# Tuning a nanobody against a Pectobacterium DUF3168 protein

The target is a DUF3168 domain-containing protein from Pectobacterium.

Target sequence: MTETDIYPLISDLSGGNVYPYIIPLNAEGEPAISPPWVVFSFVSQPSADVLCGPAETTSSVQFDVYAKTIAQAREICAEVIAALSPLAPGNQMLTQGHDTESSLYRCTAELQFID

Starting nanobody sequence: QVQLQESGGGLVQAGGSLRLSCAASGNTSSILFMGWYRQAPGKERELVASIYDLGLPIYADSVKGRFTISRDNAKNTVYLQMNSLKPEDTAVYYCAAITYSVVYSSGSYYVPYQYWGQGTQVTVSS

Computed backbone of the complex, before any changes:
């Protein structure tokens, strides 16, 4: 599973502000787009030891929704989870926060997908 | 470490076209997206267009419909096709590449790094 399996399902959410890993940046390294937006990333470990034998394929994908209000961040986060239902995600984890540097609220969903 | 080399700048009359190229070398597998920024004399450097390795082009409002960014992943090269050029498009055009590092803590955290080319002059005469 790769970014190309995820993006088409969520690309219309948050007014189309859906990007992998890092949002577009201006020359100062600050956001070049306005909230709300969704950032998604595959959570991987670059050097995991693998035991001999059959291995299950598990992908963990983190979705970070940033918005000017927590209510909007939660709403979009719920829309992201719903849009991904065709992939039958499991082991859902949700967290919320506020980023003081940007003054934006964040809702984070970490979903696991088993092949 | 990423190195960027721009080409294709020059002098063109208003209404004309230019195609900029930016070739990346070094650790190119870590590049998340590449883009074009421009700086006119006495002005701040501003985003013109960017494109992720998946596609996903982004344009500044001032260039939408006139400029097209594209990417050749096999050559690690991005292109900026500039049509219907105006004198206000006159600037030094810089290629940039954004890479990232991952910080593993309570979740994945991505730290961006920007790399810049030397710039190529675009001059649009009236």
């Amino acid at each position: 599973m790769t970014e190309t399996d995820i993006y088409p399902l969520i690309s219309d959410l948050s007014g189309g502000n859906v990007y992998p890993y890092i949002i577009p940046l201006n020359a100062e390294g600050e956001p070049a787009i306005s909230p709300p937006w969704v950032v998604f990333s595959f959570v991987s470990q670059p050097s995991a030891d693998v035991l001999c034998g059959p291995a299950e394929t598990t992908s963990s994908v983190q979705f970070d929704v940033y918005a000017k209000t927590i209510a909007q961040a939660r709403e979009i986060c719920a829309e992201v989870i719903a849009a991904l239902s065709p992939l039958a995600p499991g082991n859902q984890m949700l967290t919320q926060g506020h980023d003081t540097e940007s003054s934006l609220y964040r809702c984070t969903a970490e979903l696991q997908f088993i092949d | 470490q990423v190195q960027l080399q721009e080409s294709g700048g020059g002098l063109v009359q208003a209404g004309g076209s230019l195609r900029l190229s930016c070739a990346a070398s070094g650790n190119t597998s870590s590049i998340l997206f590449m883009g074009w920024y421009r700086q006119a004399p006495g002005k701040e450097r501003e985003l013109v267009a960017s494109i992720y390795d998946l596609g996903l082009p982004i344009y500044a409002d001032s260039v939408k419909g006139r400029f097209t960014i594209s990417r050749d992943n096999a050559k690690n090269t991005v292109y900026l096709q500039m049509n219907s050029l105006k004198p206000e498009d006159t600037a030094v055009y810089y290629c940039a590449a954004i890479t990232y590092s991952v910080v593993y803590s309570s979740g994945s955290y991505y730290v961006p790094y920007q790399y810049w080319g030397q710039g190529t002059q675009v001059t649009v005469s009236s």

All structures and outcomes here are a structural model's predictions, plausible but untested by experiment.

## Trial 1

What happens when Y100->W enlarges an aromatic ring in the binder's CDR3?

Prediction: The variant comes out far behind the starting design, which remains the incumbent. Y100 rests against target I22, whereas tryptophan leaves the model unable to place the binder reliably. The larger ring may not fit.

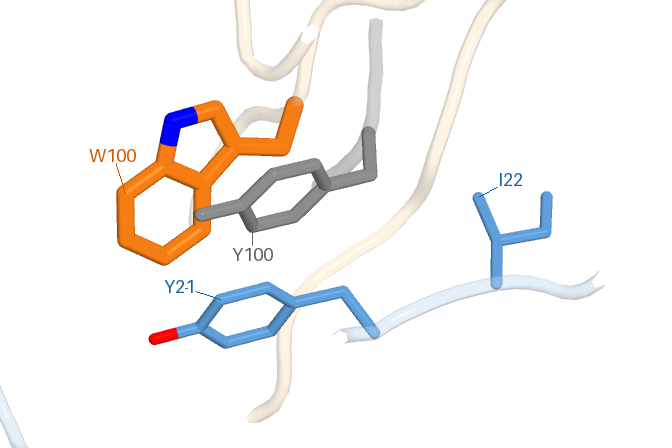
Y100->W, with the old side chain in gray, the new one in orange, and target Y21 and I22 in blue. Only one of the repeated predictions is pictured each time, with dashes for its possible hydrogen bonds; the discussion ignores those that don't recur across predictions.

## Trial 2

How does F33->M, trading a CDR1 ring for a flexible chain, fare?

Prediction: The swap is expected to enhance affinity and joins the incumbent. F33 lies against target I23 and P24, while M33 meets I22. Elsewhere, binder L56 gains target Y19 and binder Y52 loses target P24. Methionine may mould itself better to this nonpolar loop.

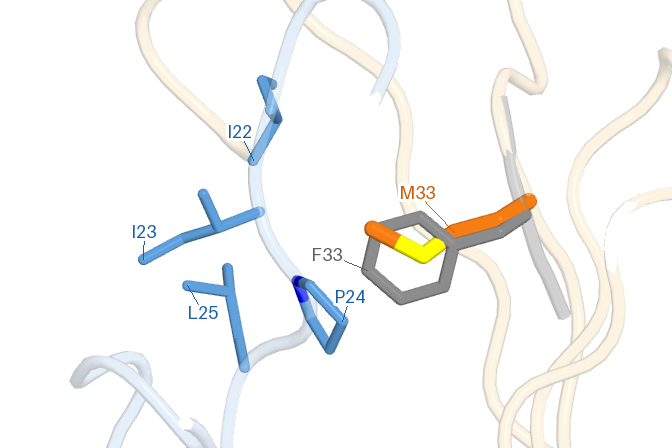
F33->M beside target I22, I23, P24 and L25.

## Trial 3

What follows when Y110->F removes a hydroxyl from CDR3?

Prediction: It comes out behind, so Y110 stays. The incumbent's tyrosine only grazes target I22, while phenylalanine settles against I23, E30 and P31. This added packing does not explain the setback.

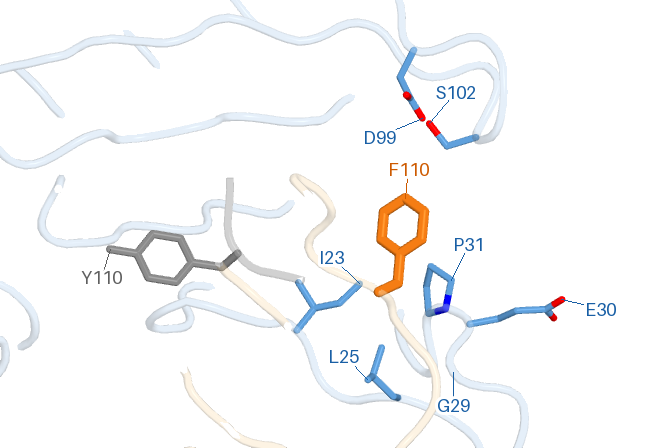
Y110->F near target I23, E30 and P31, with the old binder laid onto the new pose.

## Trial 4

Suppose L54->D puts a negative charge in CDR2: what then?

Prediction: Affinity is expected to fall sharply, and L54 is kept. Leucine sits against target E3 and P20, but the aspartate variant has no dependable placement. Repulsion from E3 and lost nonpolar packing are plausible causes.

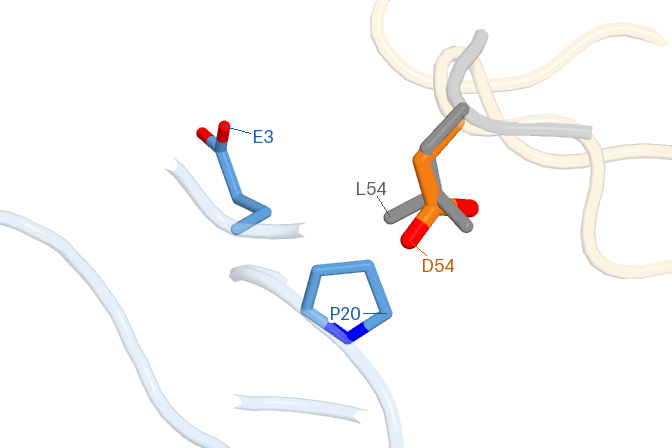
L54->D near target E3 and P20, with the variant laid onto the earlier design's pose.

## Trial 5

What does removing a CDR2 side chain with I58->G do?

Prediction: The variant comes out about level, and the incumbent keeps I58. Isoleucine touches target Y19 and P24, while glycine holds no lasting contact. Changes elsewhere may compensate: binder L56 shifts from target Y19 to P20, binder I98 meets target L25, and binder S108 forms a backbone-to-backbone hydrogen bond with target I23.

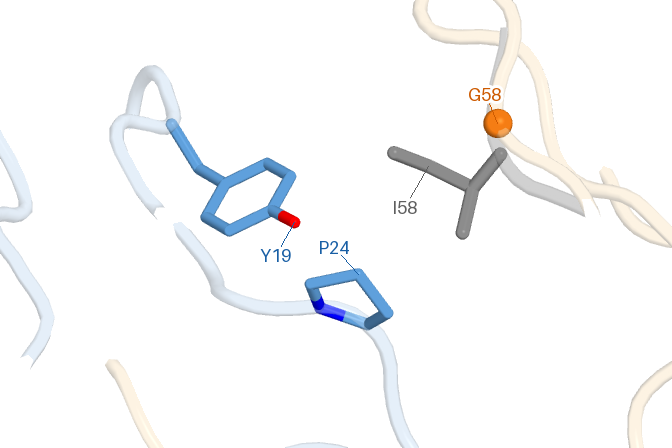
I58->G beside target Y19 and P24.

## Trial 6

How does CDR1 respond to the double ring of M33->W?

Prediction: This swap is expected to reduce affinity greatly, so M33 remains. Methionine nestles against target I22, whereas tryptophan yields no convincing complex. Since phenylalanine also trails methionine, the site seems to disfavor rigid bulk.

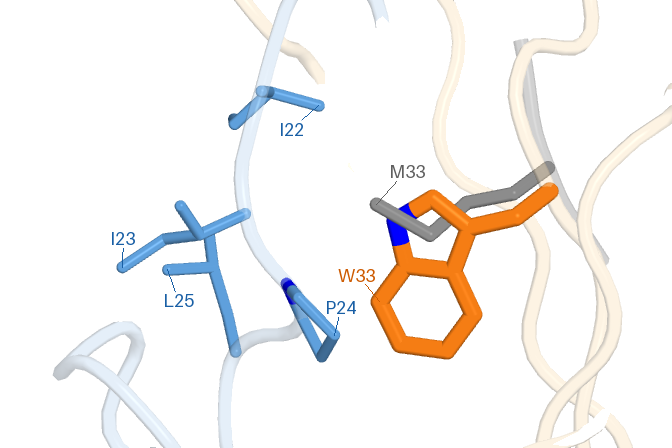
M33->W beside target I22, I23, P24 and L25.

## Trial 7

What if Y52->V replaces a CDR2 ring with a short, branched side chain?

Prediction: The variant lands far behind and is dropped. Y52 lies against target Y19 and P20 and hydrogen-bonds to the I22 backbone. With valine, the binder's position becomes uncertain, probably because valine has neither the reach nor the hydroxyl for those interactions.

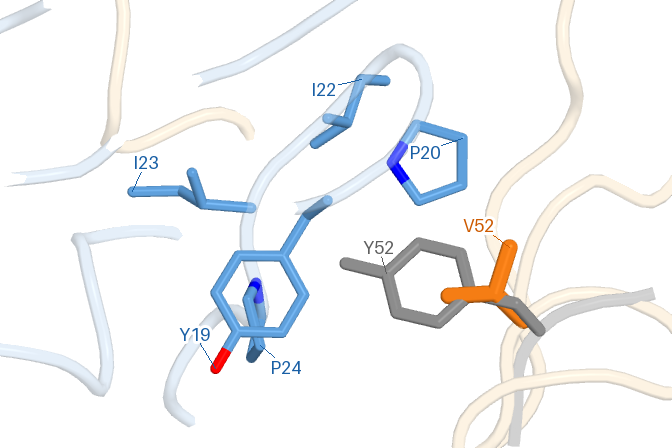
Y52->V near target Y19, P20 and I22, with the variant laid onto the earlier design's pose.

## Trial 8

Where does Y104->S, a smaller hydroxyl-bearing residue in CDR3, leave the design?

Prediction: Far behind the incumbent, which retains Y104. Neither residue touches the target consistently, although binder M33 loses target I22. The contacts hardly explain so large an effect; perhaps tyrosine supports the shape of CDR3.

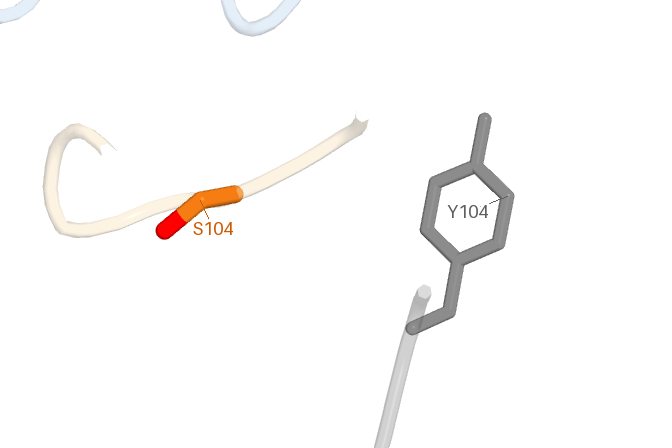
Y104->S, with the old binder laid onto the new pose and no target residue close enough to draw.

## Trial 9

What comes of P112->E, which brings an acid into CDR3?

Prediction: A large reduction in affinity is expected, and P112 stays. Proline has no persistent target contact in the incumbent, yet glutamate leaves no trustworthy binding arrangement. Proline's constrained backbone may hold the loop in shape, or the charge may be unwelcome.

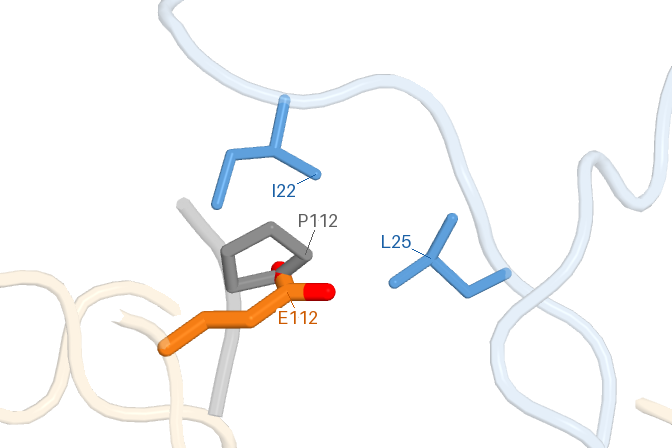
P112->E near target I22 and L25.

## Trial 10

Does trimming one carbon from CDR2 with I58->V change anything?

Prediction: The variant comes out ahead and becomes the incumbent, carrying M33 and V58. Isoleucine contacts target Y19 and P24, while valine here keeps only P24. Valine may fit more comfortably, but no new contact accounts for the gain.

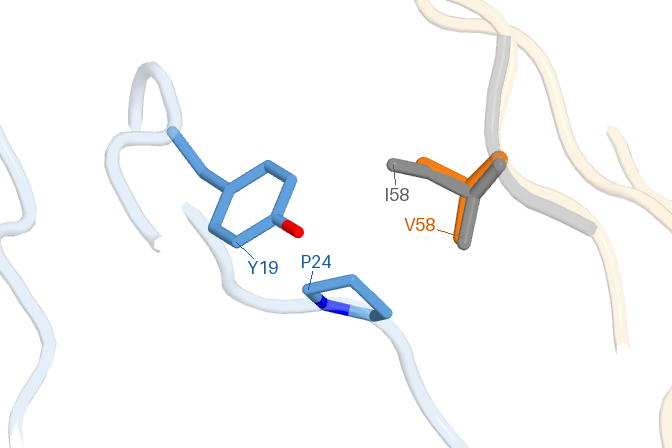
I58->V beside target Y19 and P24.

## Trial 11

And what if V58->A trims that side chain further?

Prediction: It falls far behind, so V58 is retained. Both residues touch target P24. Binder Y109 loses target V39, while binder L56 gains target P20 and binder Y110 gains target G29 and E30. Because glycine roughly matches isoleucine, size alone cannot explain this result.

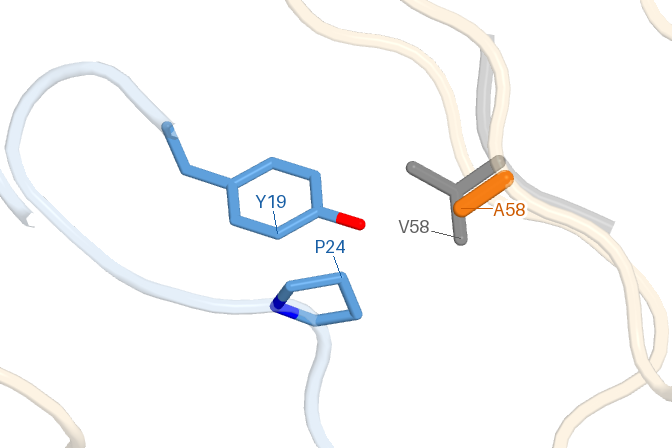
V58->A beside target Y19 and P24.

## Trial 12

How does the design take Y109->V in CDR3?

Prediction: The swap is expected to reduce affinity and is set aside. Y109 packs against target I23, W37, V39 and Y66, hydrogen-bonds to D99 and S102, and pairs backbones with I23. Valine keeps only W37 and Y66, and binder M33 loses target I22. New contacts from binder S108 to target E101, and from binder Y110 to target E30 and E101, apparently cannot compensate.

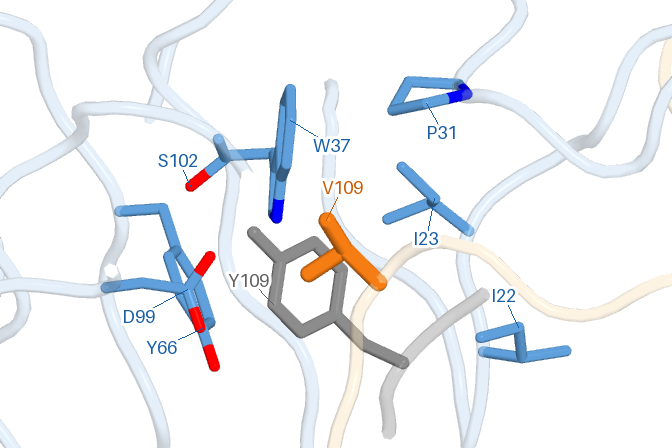
Y109->V among target I23, W37, Y66, D99 and S102.

## Trial 13

What happens when Y110->L makes this CDR3 position aliphatic?

Prediction: The variant finishes far behind, leaving Y110 in place. Tyrosine now leans on target P31, while leucine finds no stable partner. Binder M33 loses target L25, and binder Y109 loses target V39 and its backbone bond to I23. The tyrosine may help position its neighbor.

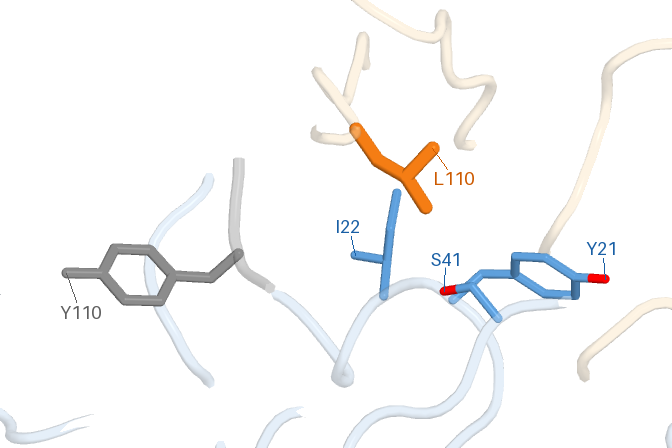
Y110->L near target Y21, I22 and S41, with the old binder laid onto the new pose.

## Trial 14

What is the effect of shrinking a CDR2 side chain with L54->A?

Prediction: Reduced affinity is expected, and the incumbent stands. Leucine covers target E3 and P20, whereas alanine merely brushes E3, and binder Y109 loses target V39. A methyl group seems too short for this patch.

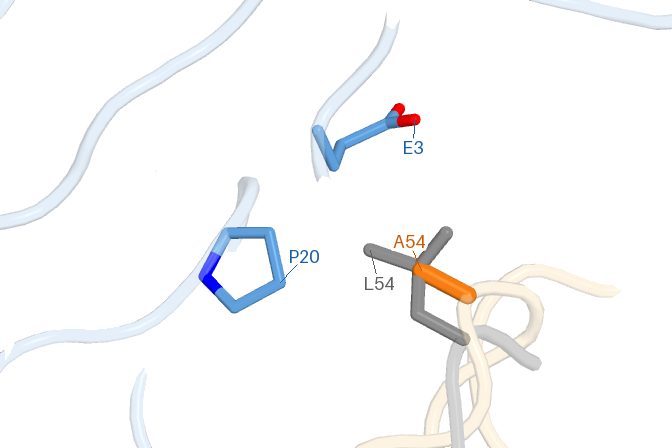
L54->A beside target E3 and P20.

## Trial 15

How about a positive charge there, with L54->R?

Prediction: Arginine comes out behind and is not adopted. It packs against target E3 and forms a salt bridge with it, but gives up leucine's contact with P20. Binder Y110 gains target E30, and binder Y109 loses target V39. Charge pairing may be worth less here than nonpolar packing.

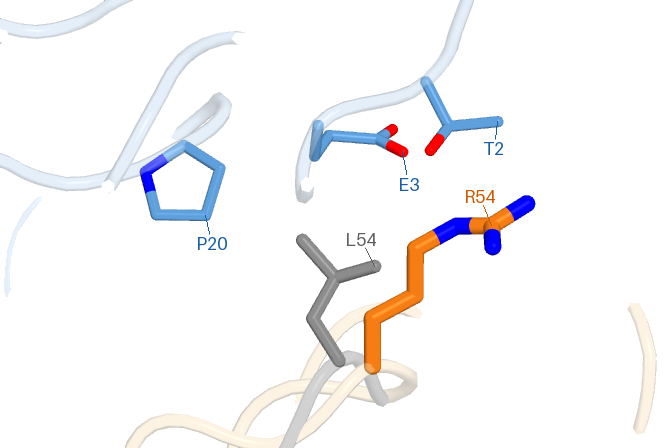
L54->R beside target T2, E3 and P20.

## Trial 16

What if Y52->F keeps the CDR2 ring but removes its hydroxyl?

Prediction: This is expected to reduce affinity, so Y52 stays. Both rings contact target Y19, P20 and I22, and binder L56 gains target P20. Phenylalanine, however, loses the hydrogen bond to the I22 backbone, the likely reason it trails.

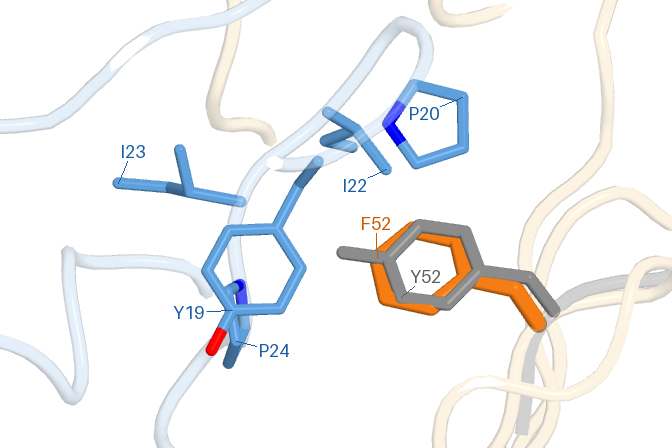
Y52->F beside target Y19, P20 and I22.

## Trial 17

How does the same chemical change, Y100->F, play out in CDR3?

Prediction: The variant comes out behind, and Y100 is kept. Either ring rests on target Y21, so the contacts leave the hydroxyl's apparent value unexplained.

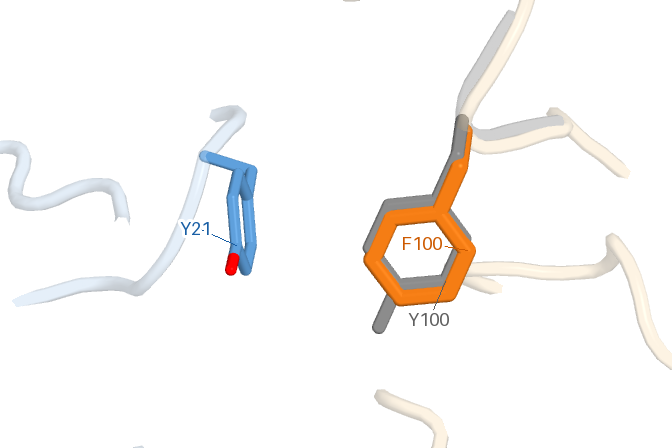
Y100->F beside target Y21.

## Trial 18

What does the longer, unbranched side chain of L54->M do in CDR2?

Prediction: It is expected to enhance affinity and enters the incumbent. Methionine preserves leucine's contacts with target E3 and P20 and also reaches T4 and Y7 on the helix, although binder Y109 loses target V39. Extra reach without a charge probably lets it cover more of this surface.

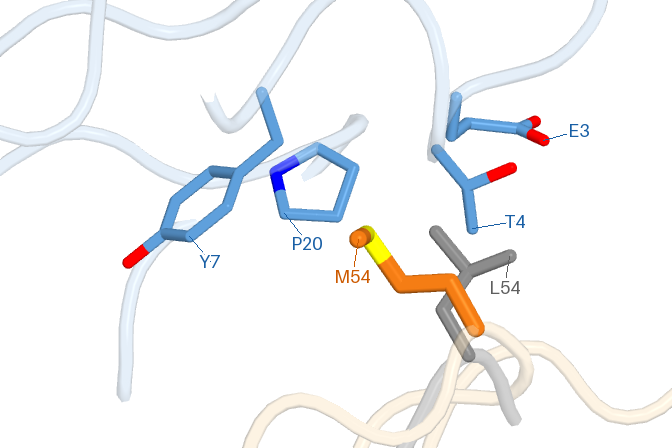
L54->M among target E3, T4, Y7 and P20.

## The final design

The best design carries F33->M + I58->V + L54->M and comes out far ahead of the start in the prediction, with a confidently modelled interface.

Final sequence: QVQLQESGGGLVQAGGSLRLSCAASGNTSSILMMGWYRQAPGKERELVASIYDMGLPVYADSVKGRFTISRDNAKNTVYLQMNSLKPEDTAVYYCAAITYSVVYSSGSYYVPYQYWGQGTQVTVSS

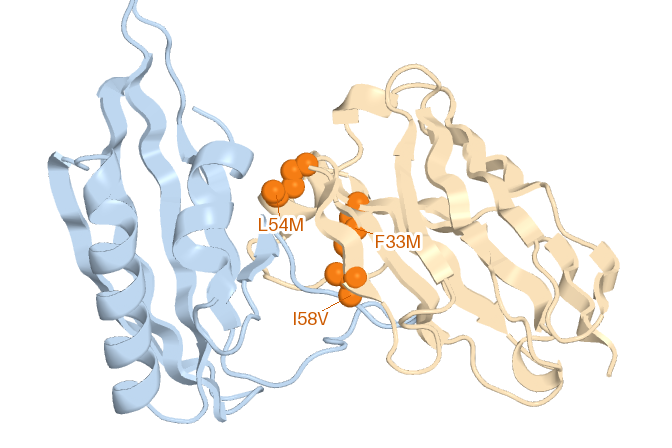
The final complex, with the target in pale blue, the binder in pale orange, and side chains that differ from the start as orange spheres.

## What does this target want from a binder?

The predictions favor close packing along target Y19 to L25. On the binder, that means flexible methionine at 33 against target I22 and L25, methionine at 54 spanning the target's helix and P20, and compact valine at 58, which touches target Y19 and P24 in the final complex.

They also favor tyrosines that combine packing with hydrogen bonds to the target's backbone: binder Y52 to target I22, binder Y109 through its own backbone to target I23, and, in the final complex, binder Y104 to target F42. Tyrosine is likewise preferred at binder 100, against target Y21, and at 110, against target E30 and P31. The binder's L32, Y37, R45 and W116 contribute contacts but are untested.

The swaps to avoid, by these predictions, are bulky rings at binder 33, tryptophan at 100, charge or alanine at 54, alanine at 58, and glutamate for P112. Removing the hydroxyl at 52, 100 or 110 is also disfavored, as is losing the ring at 52, 104, 109 or 110.